# Nanobody substitutions against a WGR domain-containing protein

The target is a WGR domain-containing protein from Burkholderiaceae.

Target sequence: MIAVPPIDLKQGHVARWESTTRFYELRLFRDFFGSPVALRSWGQKDGTRIRTLQTILEADHECAPLFRLVIKRMRGRPYTLCKIC

Starting nanobody, numbered sequentially along the chain: QVQLVESGGGSVQAGGSLRLSCVASGDTFSIYYMGWFRQAPGKEREGVAALETSDGTTYYADSVKGRFTVSLDNAKNTVYLQMNSLKPEDTALYYCAALTSYYGGAIPRAGFVYWGQGTQVTVSA

Structure prediction before any mutation:
């Protein structure tokens, strides 16, 4: 069981999963204007074919549910969690 | 290492104008964004305007759009904040800040790691 850390948007959070050649990464942070943002990135570890999905959340309390959802989905994938903070 | 020095703050009546300057020195070619933040007493620091150094794209908080303009003079390594139609609500300590890491997409507030000392702007009714 992987627990979501207590959310601190001033510090921000990153979770990164990897396979042999690919990665999937979730970042949570506060943007320049103060909005909570989730940035999901995936692609090849060598930096090619990178895709991103940016979601500007309406409220800070939406961060933990989104983080939990991503953790749950990544358990069903052939990836290894390399970093969560 | 990047050093930032602000100037141009002062007192002005509502409706007036001020221009802030921020001179950057040191490893300035590594800067991706220059930003202006402000902090009023008892409030959290907030982003006001930012400029992407590669192509000059600018970003503004909704509260200042149409009144403030950020610009860059590359020859002088100086970013400016032109503030027009000033309101008492614009009273704050204004900081220049620099972001040297590219994050792809949104501009993370925590990525601004170089800061000036601040310059006070006071707008009286």
């Amino acid at each position: 069981m992987i627990a979501v850390p207590p959310i601190d948007l001033k510090q921000g959070h990153v979770a990164r999963w990897e396979s042999t050649t690919r990665f999937y990464e979730l970042r949570l942070f506060r943007d320049f204007f103060g909005s909570p943002v989730a940035l999901r990135s995936w692609g090849q570890k060598d930096g090619t074919r990178i895709r991103t999905l940016q979601t500007i959340l309406e409220a800070d309390h939406e961060c933990a549910p989104l983080f939990r959802l991503v953790i749950k989905r990544m358990r069903g994938r052939p990836y290894t969690l390399c970093k969560i903070c | 290492q990047v050093q930032l020095v602000e100037s141009g703050g002062g007192s002005v009546q509502a409706g007036g104008s001020l221009r802030l300057s921020c001179v950057a020195s040191g490893d300035t070619f590594s800067i991706y964004y220059m930003g202006w933040f402000r902090q009023a007493p008892g409030k959290e620091r907030e982003g006001v305007a930012a400029l992407e150094t590669s192509d000059g794209t600018t970003y503004y908080a909704d509260s200042v759009k149409g009144r403030f303009t950020v610009s860059l003079d590359n020859a002088k390594n100086t970013v400016y904040l032109q503030m027009n139609s000033l309101k008492p609500e614009d009273t704050a300590l204004y900081y220049c800040a620099a972001l040297t890491s590219y994050y792809g997409g949104a501009i993370p507030r925590a990525g601004f790691v170089y800061w000036g000392q601040g310059t006070q702007v006071t707008v009286s009714a």

All structures and changes in binding described here are computed, and none has been checked by experiment.

## Around the target's Arg30–Phe33 stretch

The nanobody's Gly35 (CDR1) grazes target Phe32, while Ile107 (CDR3) packs against it and shares a backbone hydrogen bond with it. What do G35D and I107V do together?

Prediction: The mutant binds worse, and the starting design remains the incumbent. No reliable pose emerges. A carboxylate may be poorly accommodated beside the aromatic ring, though the two substitutions are not separated here.

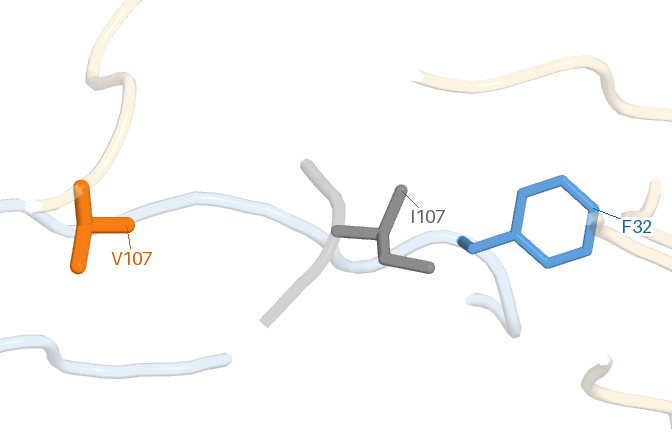
I107V beside target Phe32, with the mutant laid onto the earlier pose: old side chain gray, new one orange, target residues blue. Here and below, any dashes link polar atoms that lie close in one sampled model; only those that persist from model to model count as bonds in the text.

Arg109 in CDR3 hydrogen-bonds to the backbone of target Arg30 and Phe32. How does R109Q fare?

Prediction: The modelled interface improves, and this mutant becomes the incumbent. Gln109 keeps both bonds, adds one to the backbone of target Asp31, and packs against all three residues. That closer fit probably explains the gain.

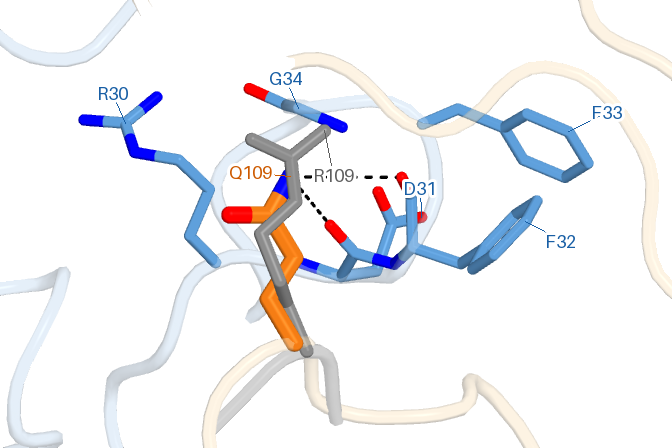
R109Q beside target Arg30 through Gly34.

Tyr59 in CDR2 rests against target Phe33. What follows from Y59D?

Prediction: The substitution is harmless but brings no gain, so the incumbent stays. Asp59 still lies against Phe33, suggesting that this contact does not need a ring.

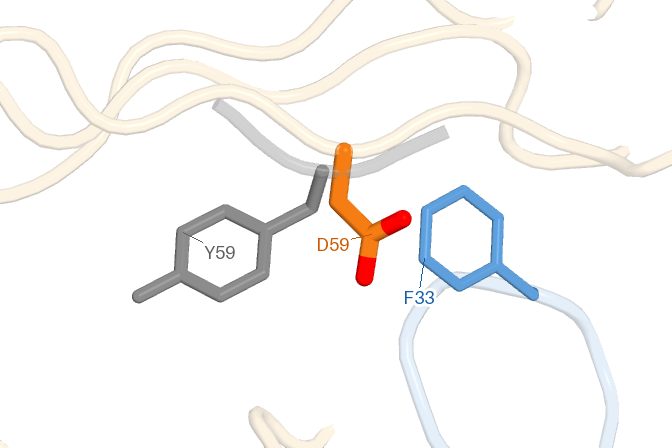
Y59D beside target Phe33.

In CDR3, Ile107 holds target Phe32 by packing and a backbone bond, and Ala110 brushes target Lys10 and Gln11. What is the effect of I107L with A110L?

Prediction: The effect is strongly negative, and the pair is dropped. The complex cannot be modelled with confidence. Either leucine's different branching at 107 or the extra bulk at 110 could disturb the loop.

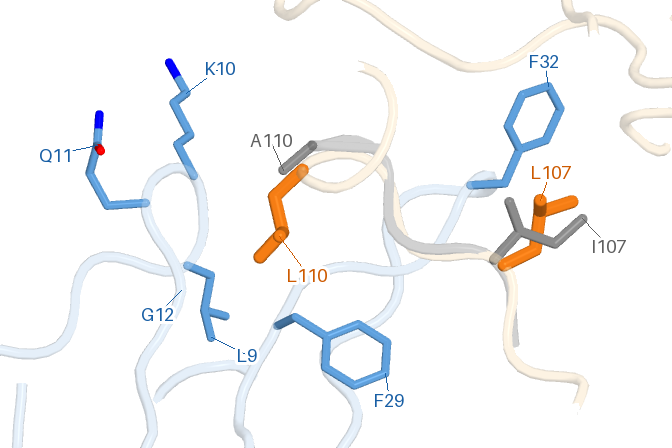
I107L and A110L near target Lys10, Gln11, Phe29 and Phe32.

## CDR3 and the neighbouring loops

Gly105 in CDR3 skims target Gln54. Ala106 packs against target Phe29 and Val37 and makes a backbone hydrogen bond to Gln54. What happens with G105M and A106P?

Prediction: The modelled interface is about as good as before, and the incumbent stands. Met105 makes only glancing contact. Pro106, which lacks a backbone NH, loses the hydrogen bond but packs against all three target residues, perhaps offsetting the loss.

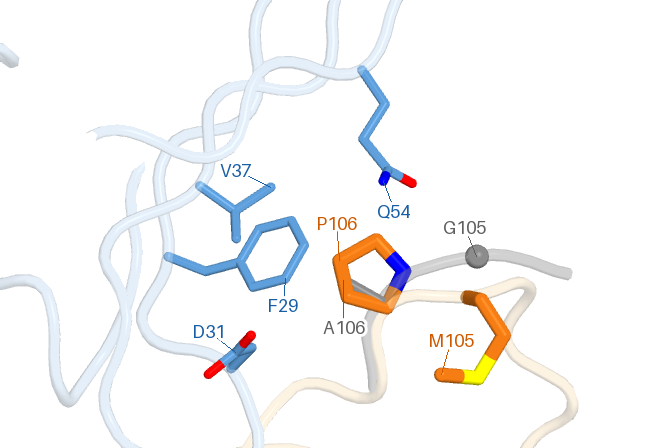
A106P and G105M near target Phe29, Val37 and Gln54.

The nanobody's Tyr59 and Ile107 lie against target Phe33 and Phe32, respectively. How does Y59D combined with I107V compare?

Prediction: The effect is neutral, and neither is kept. Asp59 still meets Phe33, and the smaller Val107 retains the backbone bond to Phe32 but loses the packing. Valine's tolerance here points toward G35D as the earlier problem, although the background has changed.

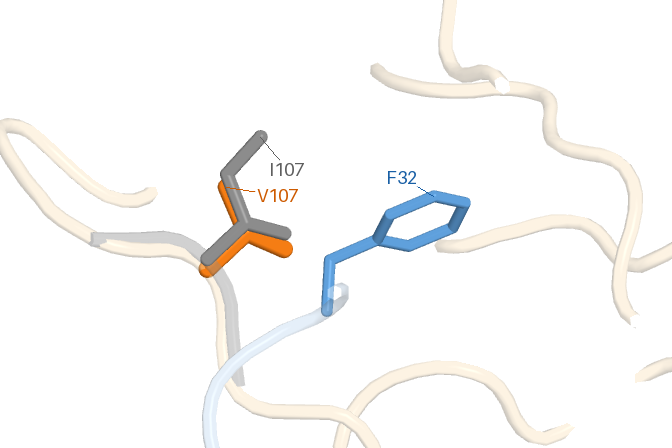
I107V beside target Phe32.

Neither the nanobody's Tyr32 (CDR1) nor its Gly104 (CDR3) has a steady target contact. What comes of Y32K with G104Y?

Prediction: The mutant binds better and becomes the incumbent. Neither new residue makes a lasting contact, so contacts do not explain the gain. Replacing glycine may restrain CDR3, but the credit belongs to the pair.

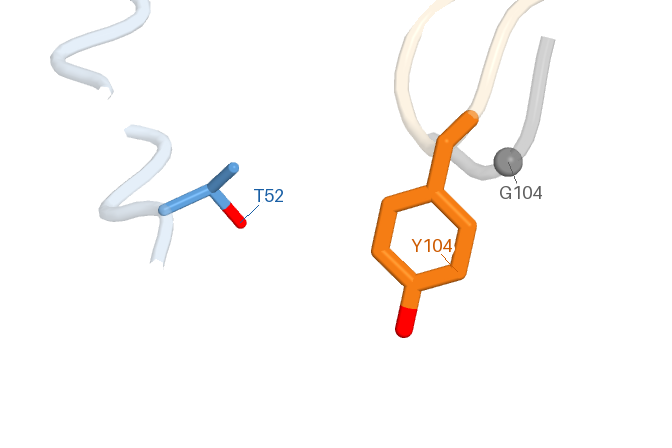
G104Y near target Thr52.

Met34 (CDR1) and Thr58 (CDR2) do not engage the target. Do M34I and T58A together make a difference?

Prediction: The pair is harmless, and the incumbent is retained. Both new side chains also stay clear of the target.

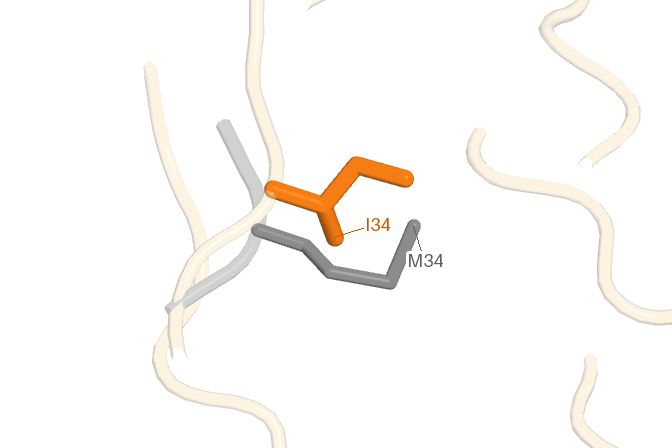
M34I, with no target residue close enough to draw.

What about M34I alone, at that non-contacting CDR1 position?

Prediction: Binding is essentially unchanged, and the substitution is set aside. Ile34 exchanges one hydrophobic side chain for another without meeting the target.

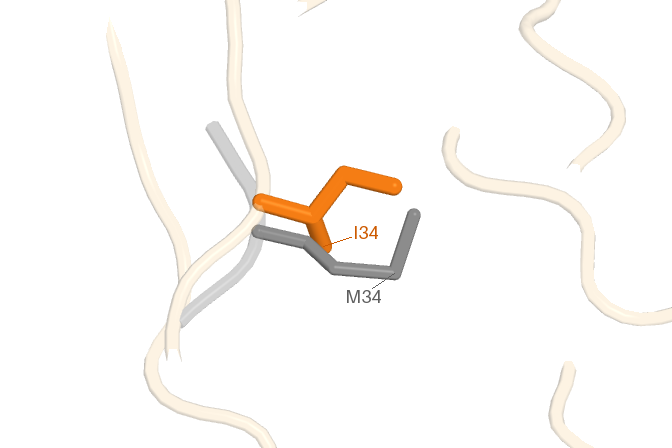
M34I as a single substitution, with no target residue near enough to show.

And T58A alone, at the non-contacting CDR2 position?

Prediction: The effect is again neutral, so the incumbent holds. Ala58 makes no steady contact. The paired result therefore seems not to hide opposing effects.

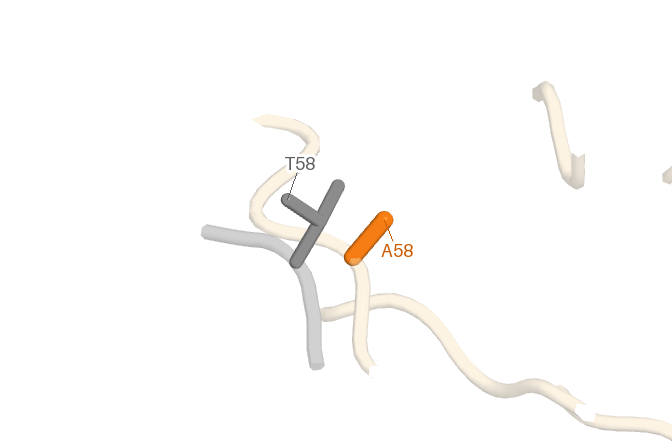
T58A, with no target residue within drawing range.

## CDR3 against the target's loop and strands

The nanobody's Gln109 packs along target Arg30, Asp31 and Phe32 and hydrogen-bonds to the backbone of each. What does Q109F do?

Prediction: The modelled interface deteriorates sharply, and glutamine stays. Phe109 retains only the backbone bond to Arg30, and new packing of the nanobody's Tyr59 on target Phe33 does not compensate. A rigid ring with no hydrogen-bonding groups probably cannot follow this polar backbone.

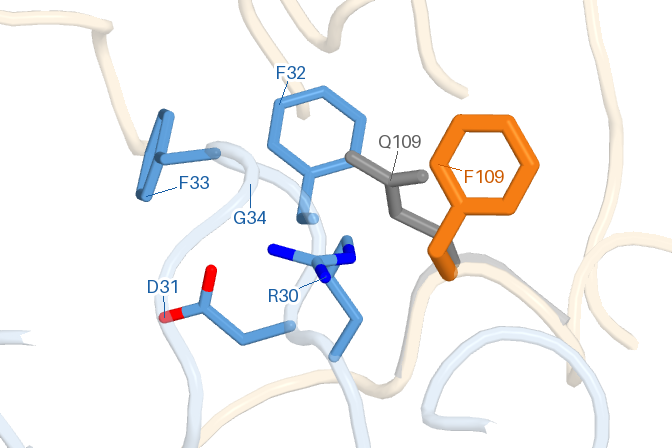
Q109F beside target Arg30 through Gly34.

In the incumbent, Tyr59 only grazes target Phe33, while Ala106 meets target Phe29 and Val37 and bonds to Gln54. How do Y59H and A106Y fare?

Prediction: The pair is very harmful and is discarded. No dependable pose is found. Position 59 tolerates aspartate and position 106 tolerates compact proline, so crowding by Tyr106 is a plausible but unproven cause.

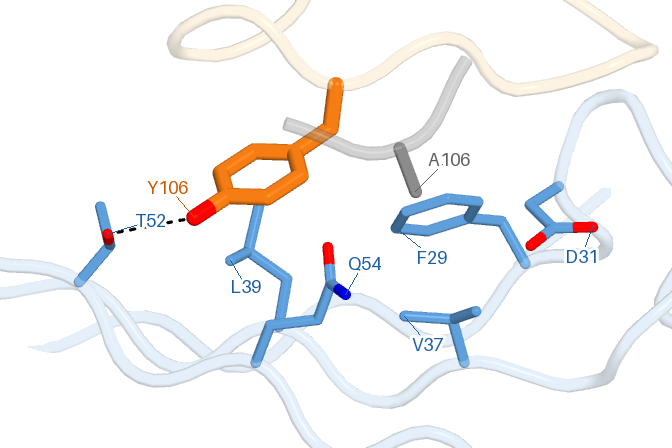
A106Y near target Phe29, Val37, Leu39 and Gln54.

The nanobody's Gly105 lightly touches target Gln54, and Ile107 shares a backbone bond with target Phe32. What results from G105T with I107V?

Prediction: The mutant binds much worse and is not kept. Yet Thr105 gains a hydrogen bond to Gln54, Val107 keeps its bond, and the nanobody's Tyr59 packs on target Phe33. These contacts do not explain the loss. Methionine at 105 and valine at 107 are each tolerated in other pairs, so threonine's branching may strain the loop.

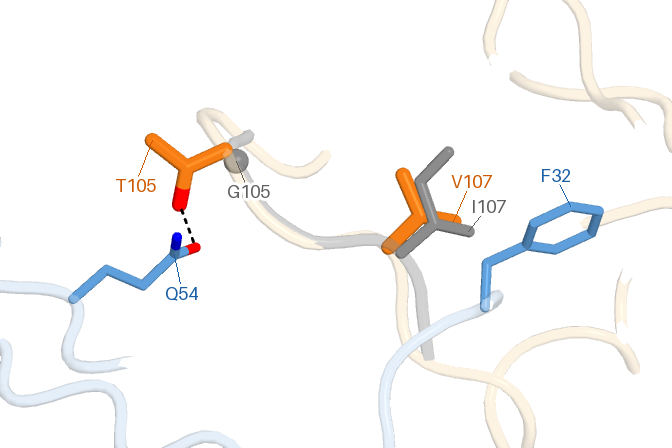
I107V and G105T near target Phe32 and Gln54.

Glu52 (CDR2) and Tyr102 (CDR3) have no persistent target contact. What is the effect of E52R with Y102D?

Prediction: The effect is positive, and this mutant becomes the incumbent. Neither new residue engages the target, but the contacts around them shift. The nanobody's Tyr103 now packs on target Arg27, Tyr104 on target Ser41, and Tyr59 on target Phe33. Its Gly47 loses a backbone bond to target Phe32, and Ala106 lets go of target Val37 and its bond to Gln54. The pair may act indirectly by repositioning CDR3.

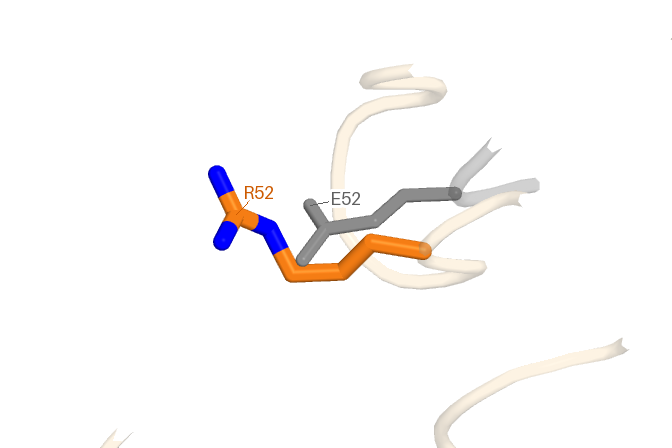
E52R, with no target residue close enough to appear.

The nanobody's Tyr59 rests on target Phe33, and Gln109 bonds to and packs along target Arg30–Phe32. What do Y59W and Q109D do?

Prediction: The modelled interface deteriorates severely, and both are rejected. The mutant has no trustworthy pose. Aspartate is shorter than glutamine, lacks its side-chain hydrogen-bond donor and might repel target Asp31, but tryptophan's bulk could also be responsible.

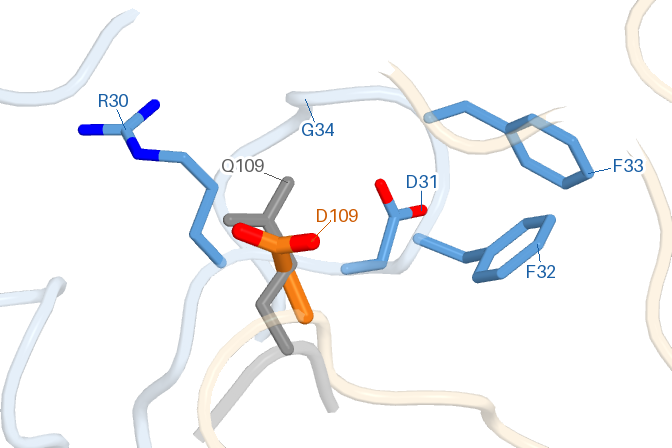
Q109D beside target Arg30 through Gly34.

With Gln109 still bonded to and packed along target Arg30–Phe32, how does the reversion Q109R compare?

Prediction: It is harmless, with no gain, so glutamine remains. Arg109 now bonds to all three target backbones and packs on Asp31 and Phe32. It makes more contacts than in the starting design, suggesting that glutamine's earlier advantage depends on the surrounding sequence.

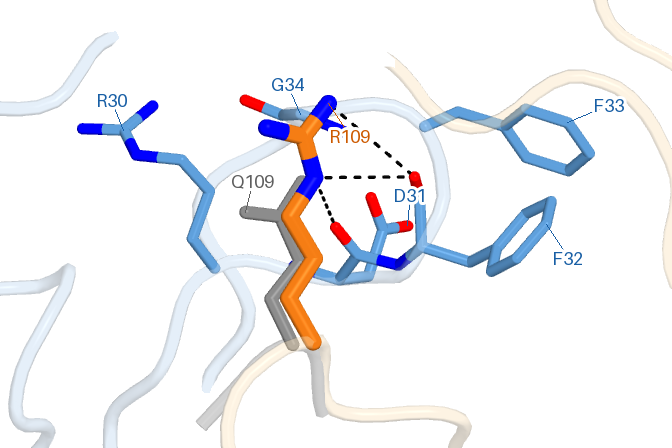
Q109R beside target Arg30 through Gly34.

Tyr104 in CDR3 now packs against target Ser41, Ile50 and Thr52. What happens with Y104M?

Prediction: The mutant binds worse, and tyrosine is retained. Met104 makes no steady contact, and the nanobody's Tyr103 leaves target Arg27, although Gly47 regains its backbone bond to target Phe32. The broad ring probably covers this patch and steadies its neighbour better than a flexible chain does.

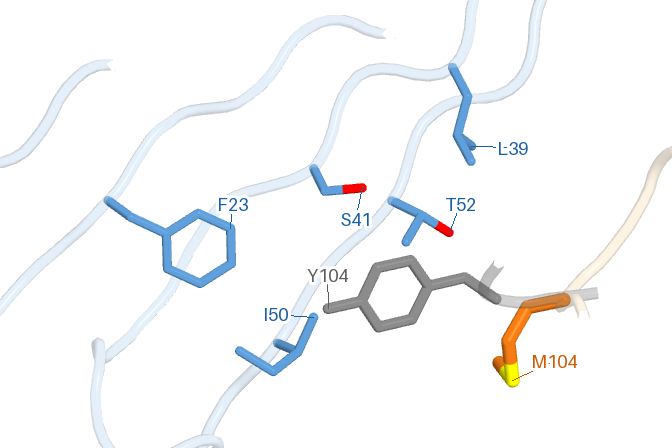
Y104M near target Phe23, Leu39, Ser41, Ile50 and Thr52.

## The whole interface

The best design carries Y32K, E52R, Y102D, G104Y and R109Q. It is predicted to bind far better than the starting nanobody, with moderate confidence in the modelled interface.

Final sequence: QVQLVESGGGSVQAGGSLRLSCVASGDTFSIKYMGWFRQAPGKEREGVAALRTSDGTTYYADSVKGRFTVSLDNAKNTVYLQMNSLKPEDTALYYCAALTSDYYGAIPQAGFVYWGQGTQVTVSA

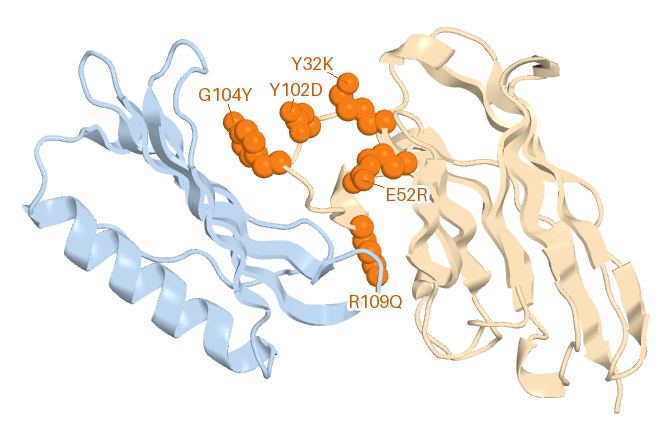
The final complex, with the target pale blue, the nanobody pale orange and the side chains that differ from the start as orange spheres.

The predictions favor a binder that surrounds target Phe32 with nonpolar side chains, here Phe37, Ala50, Ile107 and Phe112, and pairs with the target's backbone through positions 107 and 109. Position 109 suits a long, flexible hydrogen-bond donor, either glutamine or arginine. Compact Ala106 and Pro108 cover target Phe29. Tyr59 and Ala61 meet target Phe33, though position 59 also accepts aspartate.

Aromatic rings extend the modelled interface, with Tyr103 on target Arg27 and Tyr104 on target Ser41, Ile50 and Thr52. Framework Glu44 adds a salt bridge to target Lys10. Keep Lys32 with Tyr104, and Arg52 with Asp102, since their predicted gains come as pairs.

The predictions argue most directly against phenylalanine at 109 and methionine at 104. Aspartate at 35 or 109, threonine at 105, tyrosine at 106, leucine at 107 or 110, and histidine or tryptophan at 59 also warrant caution, although each appears only alongside a second substitution.